# Designing a minibinder for a Dysosmobacter regulator

The target is a helix-turn-helix transcriptional regulator from Dysosmobacter, or possibly one domain of it. Its binding site combines helices and short loops, offering tyrosine rings, charged side chains and exposed backbone.

Target sequence: MAYPTIDLAATGAHIRQLRLEQGYSVQDLQTYLGLEHPQAIYHWQHGRNLPSVDNLYALSKLWGVPMDKIIVEQAA

Starting binder, 71 residues: SSEEEMRRKSFNVMKGALERVLKRAREEGLTESDRKKIENKLRNIEEKYGDDPKYRREIEELRREVEEVLS

In silico complex, binder last:
Amino acid sequence: MAYPTIDLAATGAHIRQLRLEQGYSVQDLQTYLGLEHPQAIYHWQHGRNLPSVDNLYALSKLWGVPMDKIIVEQAA
Amino acid sequence: SSEEEMRRKSFNVMKGALERVLKRAREEGLTESDRKKIENKLRNIEEKYGDDPKYRREIEELRREVEEVLS
Repeated sequence: MAYPTIDLAATGAHIRQLRLEQGYSVQDLQTYLGLEHPQAIYHWQHGRNLPSVDNLYALSKLWGVPMDKIIVEQAA
Repeated sequence: SSEEEMRRKSFNVMKGALERVLKRAREEGLTESDRKKIENKLRNIEEKYGDDPKYRREIEELRREVEEVLS
């Protein structure tokens, strides 16, 4: 059995879903996270890459969702 | 300062999100999902700003608003 892997596309979609469900714009998250540009957030939502651990933790605190519940595992 | 401005902007983001859920709950009724969101949002504000005198009155006002909605 292989180690669990992260589904980047599904995780990105889930990040977008949580953002909208919690009532935040991309600009709100940019401000909250202290990001110079919104591109990182769009890249996460489109599945290009994951947030850094620091950013993922900050989102977890903002949304009240454990980090491992923001991440979507790839289906076996 | 720039750091102080960013700190105020972050507070306003968090406050705005809390106030939007409170407004919806007042107008459409409080759900269990709303209760959890409200409690978490207030906790996050208190954790980040609760020891800062510049935000004390605004946090106290938010706390009263939350109590009114959740009571």

All structures and binding outcomes here come from computation, and none is measured.

On the starting binder's first helix, Val13 rests against target Tyr24, Asp28 and Thr31, Met14 against target Tyr32, and Ala17 against target Tyr24. Binder Arg20 pairs with target Asp28. On the second helix, binder Lys37 and Lys41 reach the target between Glu21 and Tyr24, while binder Asn40, Asn44 and Glu47 meet the target at Lys61 and Leu62.

Each variant makes one or more swaps in the parent, the best binder design so far.

## Contacts along both helices

What happens with V13E/A17I/K41R?

Prediction: The variant is strongly disfavored by the calculation, which cannot place it reliably. A carboxylate replaces the valine beside target Asp28, a bulkier group faces target Tyr24, and arginine replaces the lysine bonded to target Gln22 and Tyr24. Repulsion and crowding are plausible, but the swaps cannot be judged separately.

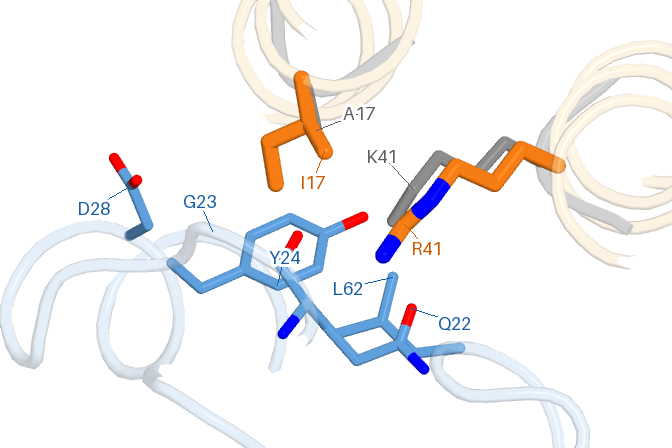
K41R and A17I are overlaid on the parent's pose, with old side chains gray, new ones orange, and target Gln22, Gly23, Tyr24, Asp28 and Leu62 blue. Only one of the repeated predictions is pictured each time, with dashes for its possible hydrogen bonds; the text goes by what most predictions agree on, which may be fewer bonds.

What does K41N do alone?

Prediction: Predicted binding is reduced. Binder Lys41 hydrogen-bonds to target Tyr24 and to both the backbone and side chain of target Gln22. The shorter asparagine may not reach them, and this variant has no dependable pose.

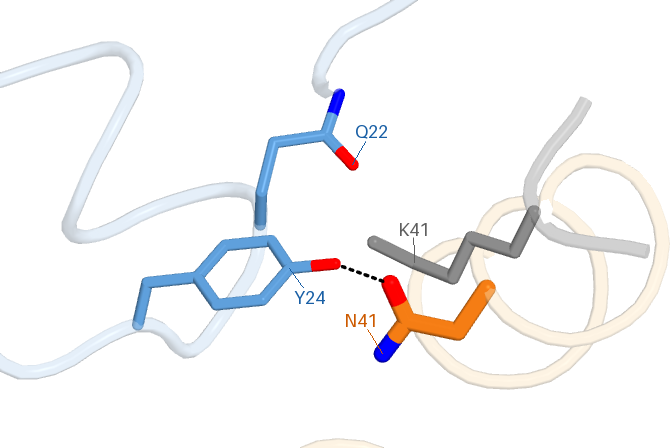
K41N is shown beside target Gln22 and Tyr24.

How does S10N/K37V/N44L fare?

Prediction: It outperforms the parent in silico by a wide margin and is carried forward. Binder Asn10 lies against target Tyr32, which serine only grazed. Binder Val37 trades a hydrogen bond to the target Glu21 backbone for packing on target Gln22. Binder Leu44 gives up bonds to the backbone of target Lys61 and Leu62 and settles against target Gly64.

The pose also shifts. Binder Arg24 now bonds to the backbone of target Leu20 and Glu21, and binder Ala17 reaches target Gly23. Binder Met14, Asn40 and Glu47 lose their respective contacts with target Tyr32, Leu62 and Lys61. The gain may reflect a better overall fit, and it belongs to the three swaps together.

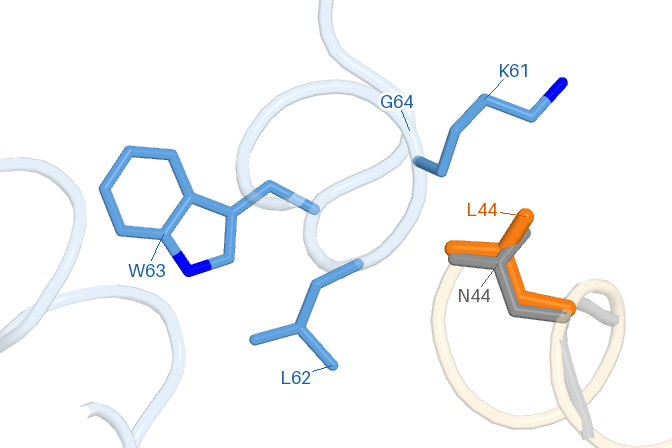
N44L appears near target Lys61 through Gly64, with the old binder laid onto the variant's pose.

## Around the target's Gln22 and the adjoining loop

What does K41N do in this new parent?

Prediction: The swap is computed to be unfavorable. Binder Lys41 packs against target Gln22 and hydrogen-bonds to it and to target Tyr24, whereas asparagine only brushes that glutamine. The lost reach probably explains the cost here.

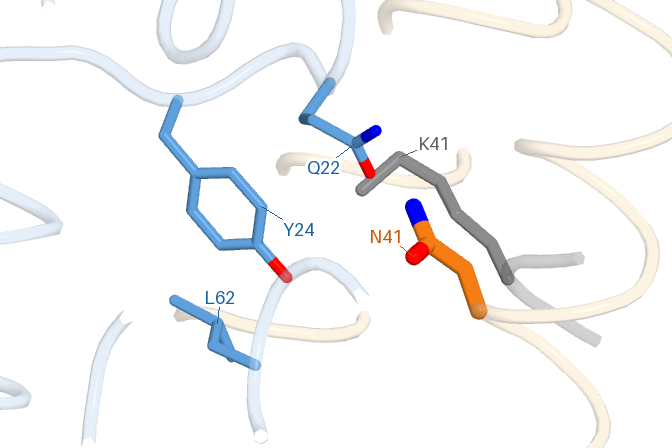
K41N is drawn with target Gln22, Tyr24 and Leu62.

What follows from N10E/R20E/R24H?

Prediction: Predicted binding is sharply reduced, and no reliable pose emerges. In the parent, Asn10 touches target Tyr32, Arg20 holds target Asp28 and the target Gly23 backbone, and Arg24 bonds to the backbone of target Leu20 and Glu21. Glutamate at binder position 20 would turn a salt bridge into repulsion, and histidine lacks arginine's reach, though neither effect is isolated.

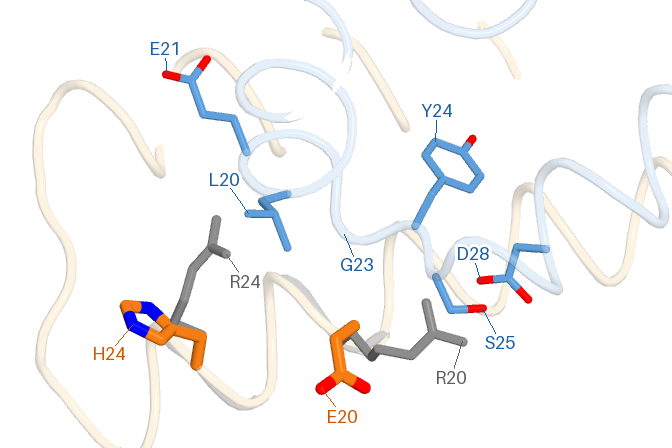
R20E and R24H are overlaid on the parent's pose near target Leu20, Glu21, Gly23 and Asp28.

How does the design respond to K41A?

Prediction: It underperforms badly in silico and cannot be placed with confidence. A methyl group makes none of the lysine's hydrogen bonds to target Gln22 and Tyr24, which suggests that this parent relies on polar contact there.

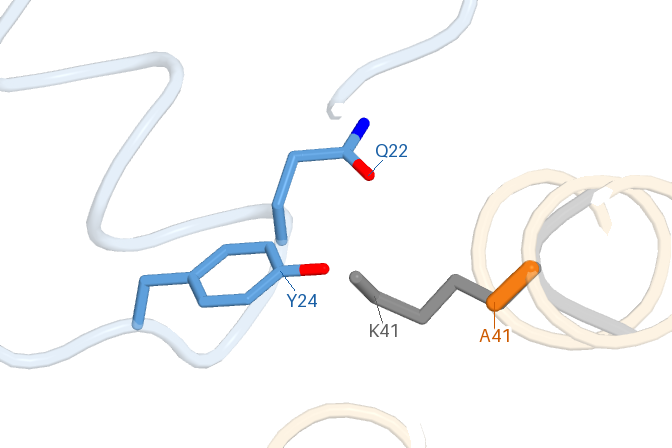
K41A is laid onto the parent's pose beside target Gln22 and Tyr24.

## The target's Lys61 to Gly64 stretch

What is the effect of M14T/A17T/L44D?

Prediction: The set is computed to be highly unfavorable, leaving the pose uncertain. The parent's Met14 sits against target Leu62, Ala17 against target Gly23 and Tyr24, and Leu44 against target Gly64. All three become polar or charged, which may spoil the packing, but their shares of the loss are unknown.

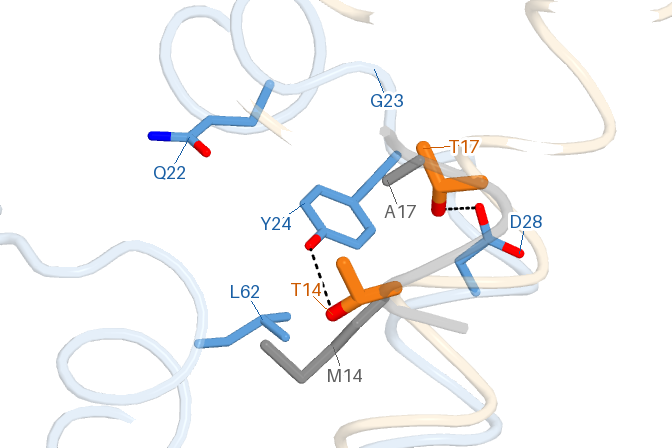
A17T and M14T are shown with target Gly23, Tyr24 and Leu62.

What does L44R bring?

Prediction: It is disfavored by the calculation. Arginine leaves target Gly64 to bond with the target Lys61 backbone, while binder Asn40 loses the hydrogen bond it makes to the target Trp63 backbone in the parent. The new bond apparently does not repay those losses.

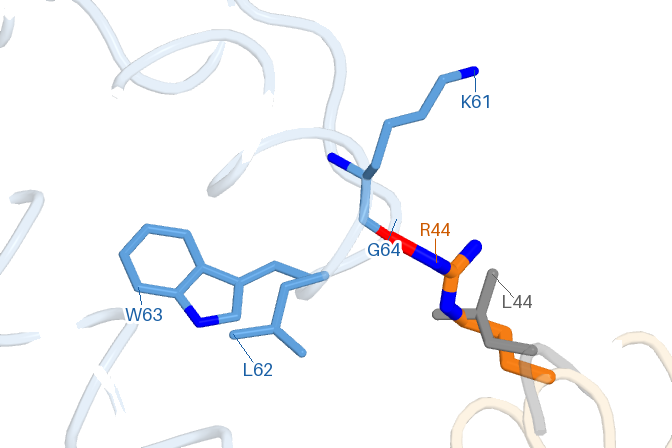
L44R is drawn beside target Lys61, Leu62, Trp63 and Gly64.

How does M14Y/K41Q/L44A compare?

Prediction: Predicted binding is essentially unchanged, and the parent stays. Binder Tyr14 keeps the packing on target Leu62. Binder Gln41 still hydrogen-bonds to target Gln22 but not to target Tyr24, and binder Ala44 makes no lasting contact. Binder Asn10 and Asn40 let go of target Tyr32 and Trp63, respectively. The contacts do not explain why these losses cost so little.

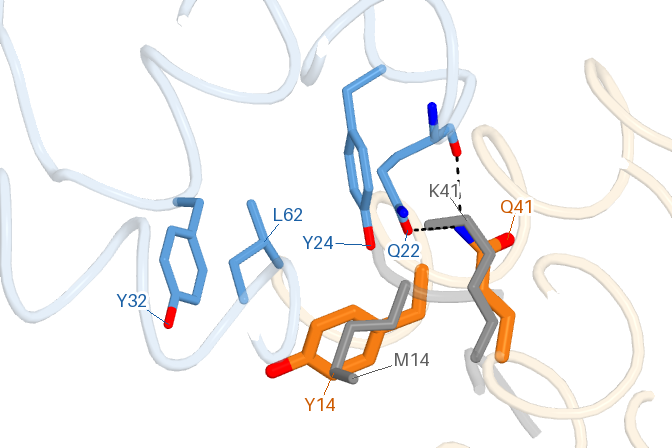
K41Q and M14Y appear with target Gln22, Tyr24, Tyr32 and Leu62.

What happens with N40V?

Prediction: Predicted binding is greatly reduced, with no trustworthy pose. Valine's side chain cannot replace the hydrogen bond from binder Asn40 to the target Trp63 backbone. Since the previous variant tolerates losing that bond, placing a branched, nonpolar group against polar backbone may add to the damage.

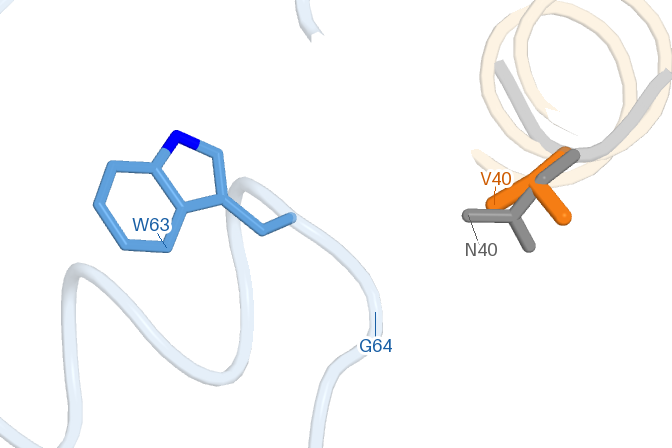
N40V is overlaid on the parent's pose next to target Trp63 and Gly64.

What does M14R do?

Prediction: The swap is favored by the calculation and joins the parent. Binder Arg14 retains methionine's packing on target Leu62 and adds hydrogen bonds to the backbone of target Lys61 and Leu62. Arginine seems suited to this spot because its long stem can pack while its tip donates to carbonyls near a helix end.

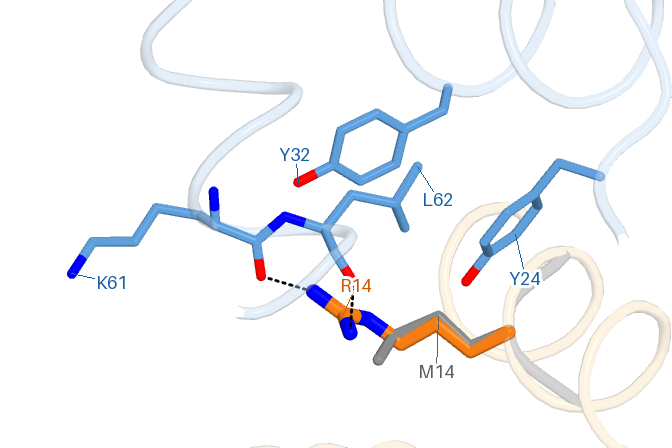
M14R is shown among target Tyr24, Tyr32, Lys61 and Leu62.

## Between the target's Tyr24 and Leu62

How does A17Q fare?

Prediction: It is strongly disfavored by the calculation, and its placement is unresolved. Binder Ala17 fits against target Gly23 and Tyr24, where the helix probably passes too close to the loop to admit a longer, polar side chain.

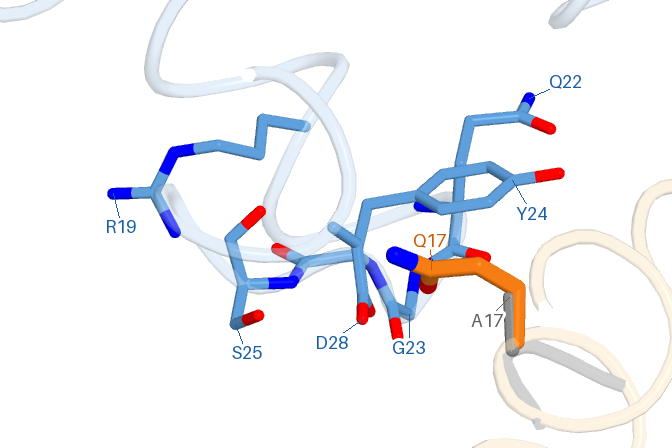
A17Q is laid onto the parent's pose near target Gln22, Gly23, Tyr24 and Ser25.

What does K41N do with binder Arg14 present?

Prediction: Predicted binding is improved, and this variant becomes the parent. Asparagine again forfeits the lysine's bonds to target Gln22 and Tyr24 and only skims the glutamine, but binder Val37 now also packs against target Glu21.

M14R is the only difference from the last parent in which K41N was unfavorable. Perhaps binder Arg14 anchors the complex well enough to make the lysine dispensable, or removing a nearby positive charge suits the arginine. The contacts do not settle the reason.

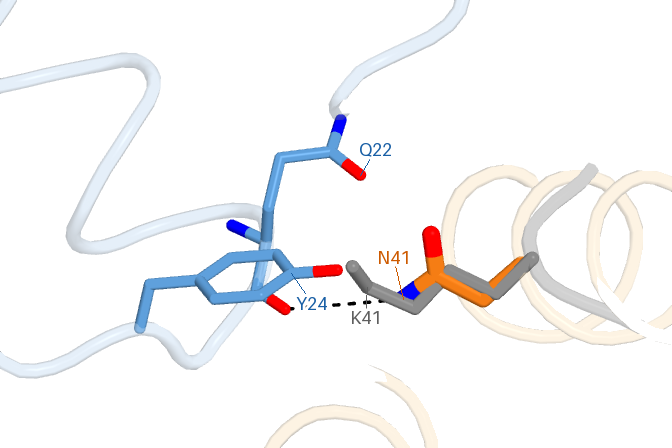
K41N is pictured with target Gln22 and Tyr24.

What is the effect of L44F?

Prediction: It is computed to be very unfavorable. In this parent, Leu44 only lightly touches target Leu62, Trp63 and Gly64, and phenylalanine merely grazes target Lys61. Binder Val37 loses target Glu21, and binder Asn40 loses its bond to target Trp63. The rigid ring may disturb how the second helix sits.

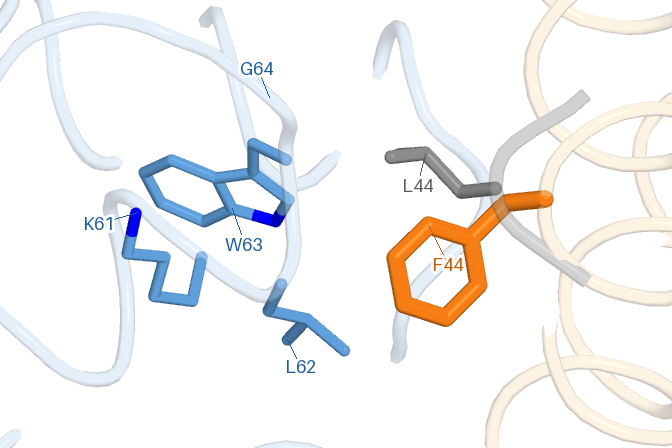
L44F appears beside target Lys61 through Gly64.

## The binder's helical faces

What follows from V13N/R14A/A17S?

Prediction: The variant underperforms heavily in silico and adopts a different pose. Binder residue 13 leaves target Tyr24, Asp28 and Thr31 for faint contact with target Glu21 and Gln22. Binder Ala14 loses the hold on target Lys61 and Leu62 and scarcely meets target Tyr24. Binder residue 17 moves from target Gly23 and Tyr24 to bond with the target Leu62 backbone. Together, the original three residues appear to set the helix's position.

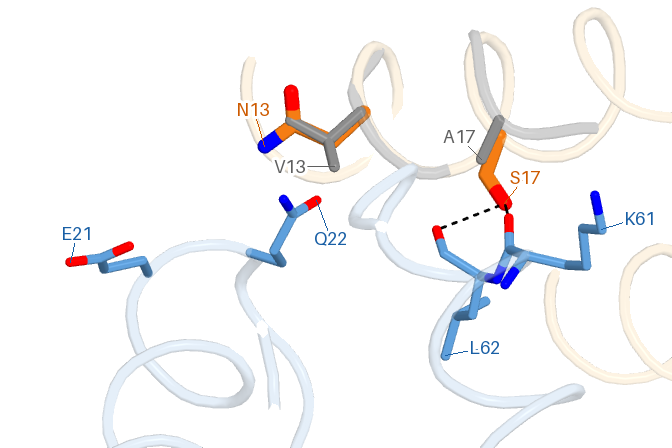
V13N and A17S are shown with target Glu21, Gln22, Lys61 and Leu62, with the old binder laid onto the variant's pose.

How does the design respond to N10W/A17V/R20D?

Prediction: Predicted binding is much reduced, and no clear pose is found. Larger side chains replace those facing target Tyr32 and the target loop at Gly23 and Tyr24, while an acid replaces the arginine paired with target Asp28. Crowding, repulsion or both could be responsible.

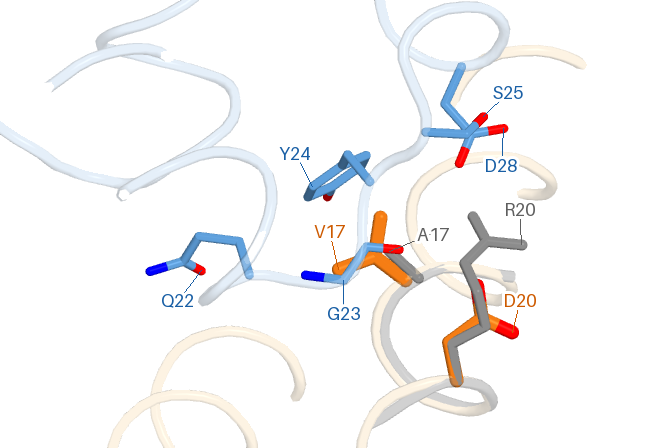
A17V and R20D are overlaid on the parent's pose near target Gly23, Tyr24 and Asp28.

What does V37R bring?

Prediction: It is strongly disfavored by the calculation. Arginine keeps valine's packing on target Glu21 and Gln22 and adds a salt bridge to that glutamate, while binder Val21 gains contact with target Gln22. These contacts do not explain the result, although an exposed salt bridge often fails to repay the cost of immobilizing and dehydrating a long side chain.

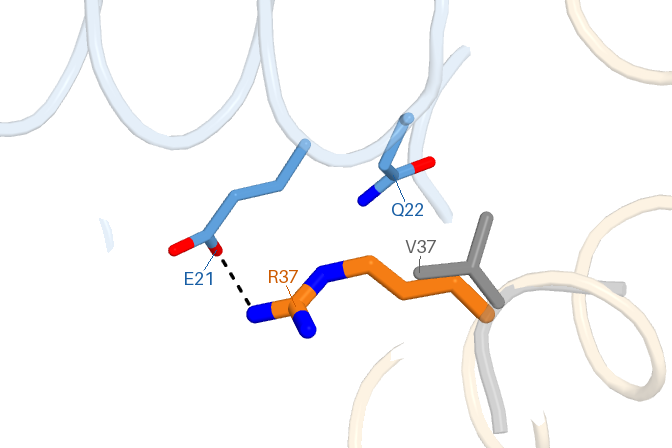
V37R is drawn against target Glu21 and Gln22.

What happens with R14P?

Prediction: The swap is computed to be severely unfavorable, with no credible pose. Proline cannot reproduce arginine's bonds to the backbone of target Lys61 and Leu62, and it probably also distorts the binder's first helix.

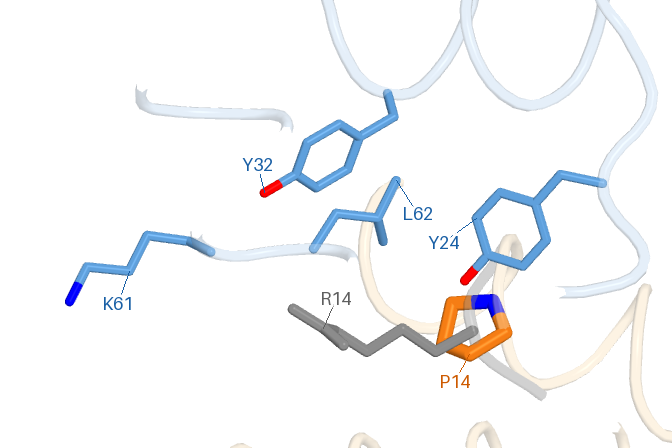
R14P is shown with target Tyr24, Tyr32, Lys61 and Leu62.

## The whole interface

The best design overall carries S10N/M14R/K37V/K41N/N44L. It far outperforms the start in silico, and its interface is modelled with confidence.

Final binder: SSEEEMRRKNFNVRKGALERVLKRAREEGLTESDRKVIENNLRLIEEKYGDDPKYRREIEELRREVEEVLS

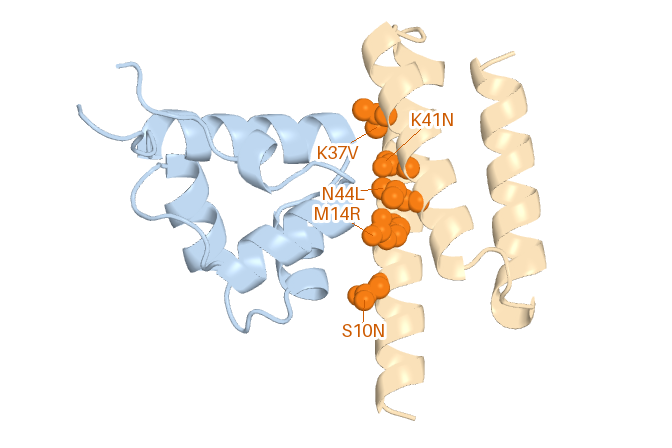
The final complex shows the target in pale blue and the binder in pale orange, with side chains that differ from the start as orange spheres.

The predictions favor a binder that packs compact side chains against this target and reaches its exposed backbone with hydrogen-bond donors. On the binder's first helix, that means Val13 against target Tyr24, Asp28 and Thr31, a small Ala17 against the target loop, and Asn10 beside target Tyr32. Arginines supply the reach: binder Arg14 to target Lys61 and Leu62, binder Arg20 to target Gly23 and Asp28, and binder Arg24 to target Leu20 and Glu21. Single swaps support the choices at binder positions 14 and 17, while the rest are inferred from contacts and combined swaps.

On the binder's second helix, the predictions favor a compact, nonpolar Val37 against target Glu21 and Gln22, a polar Asn40 at the target Trp63 backbone, and leucine over arginine or phenylalanine at position 44. Binder position 41 depends on context, with lysine preferred alongside Met14 and asparagine alongside Arg14.

The predictions argue against bulk at binder position 17, proline at 14, valine at 40 and, less directly, acids facing target Asp28. They also disfavor arginine at binder position 37, even though it adds a salt bridge.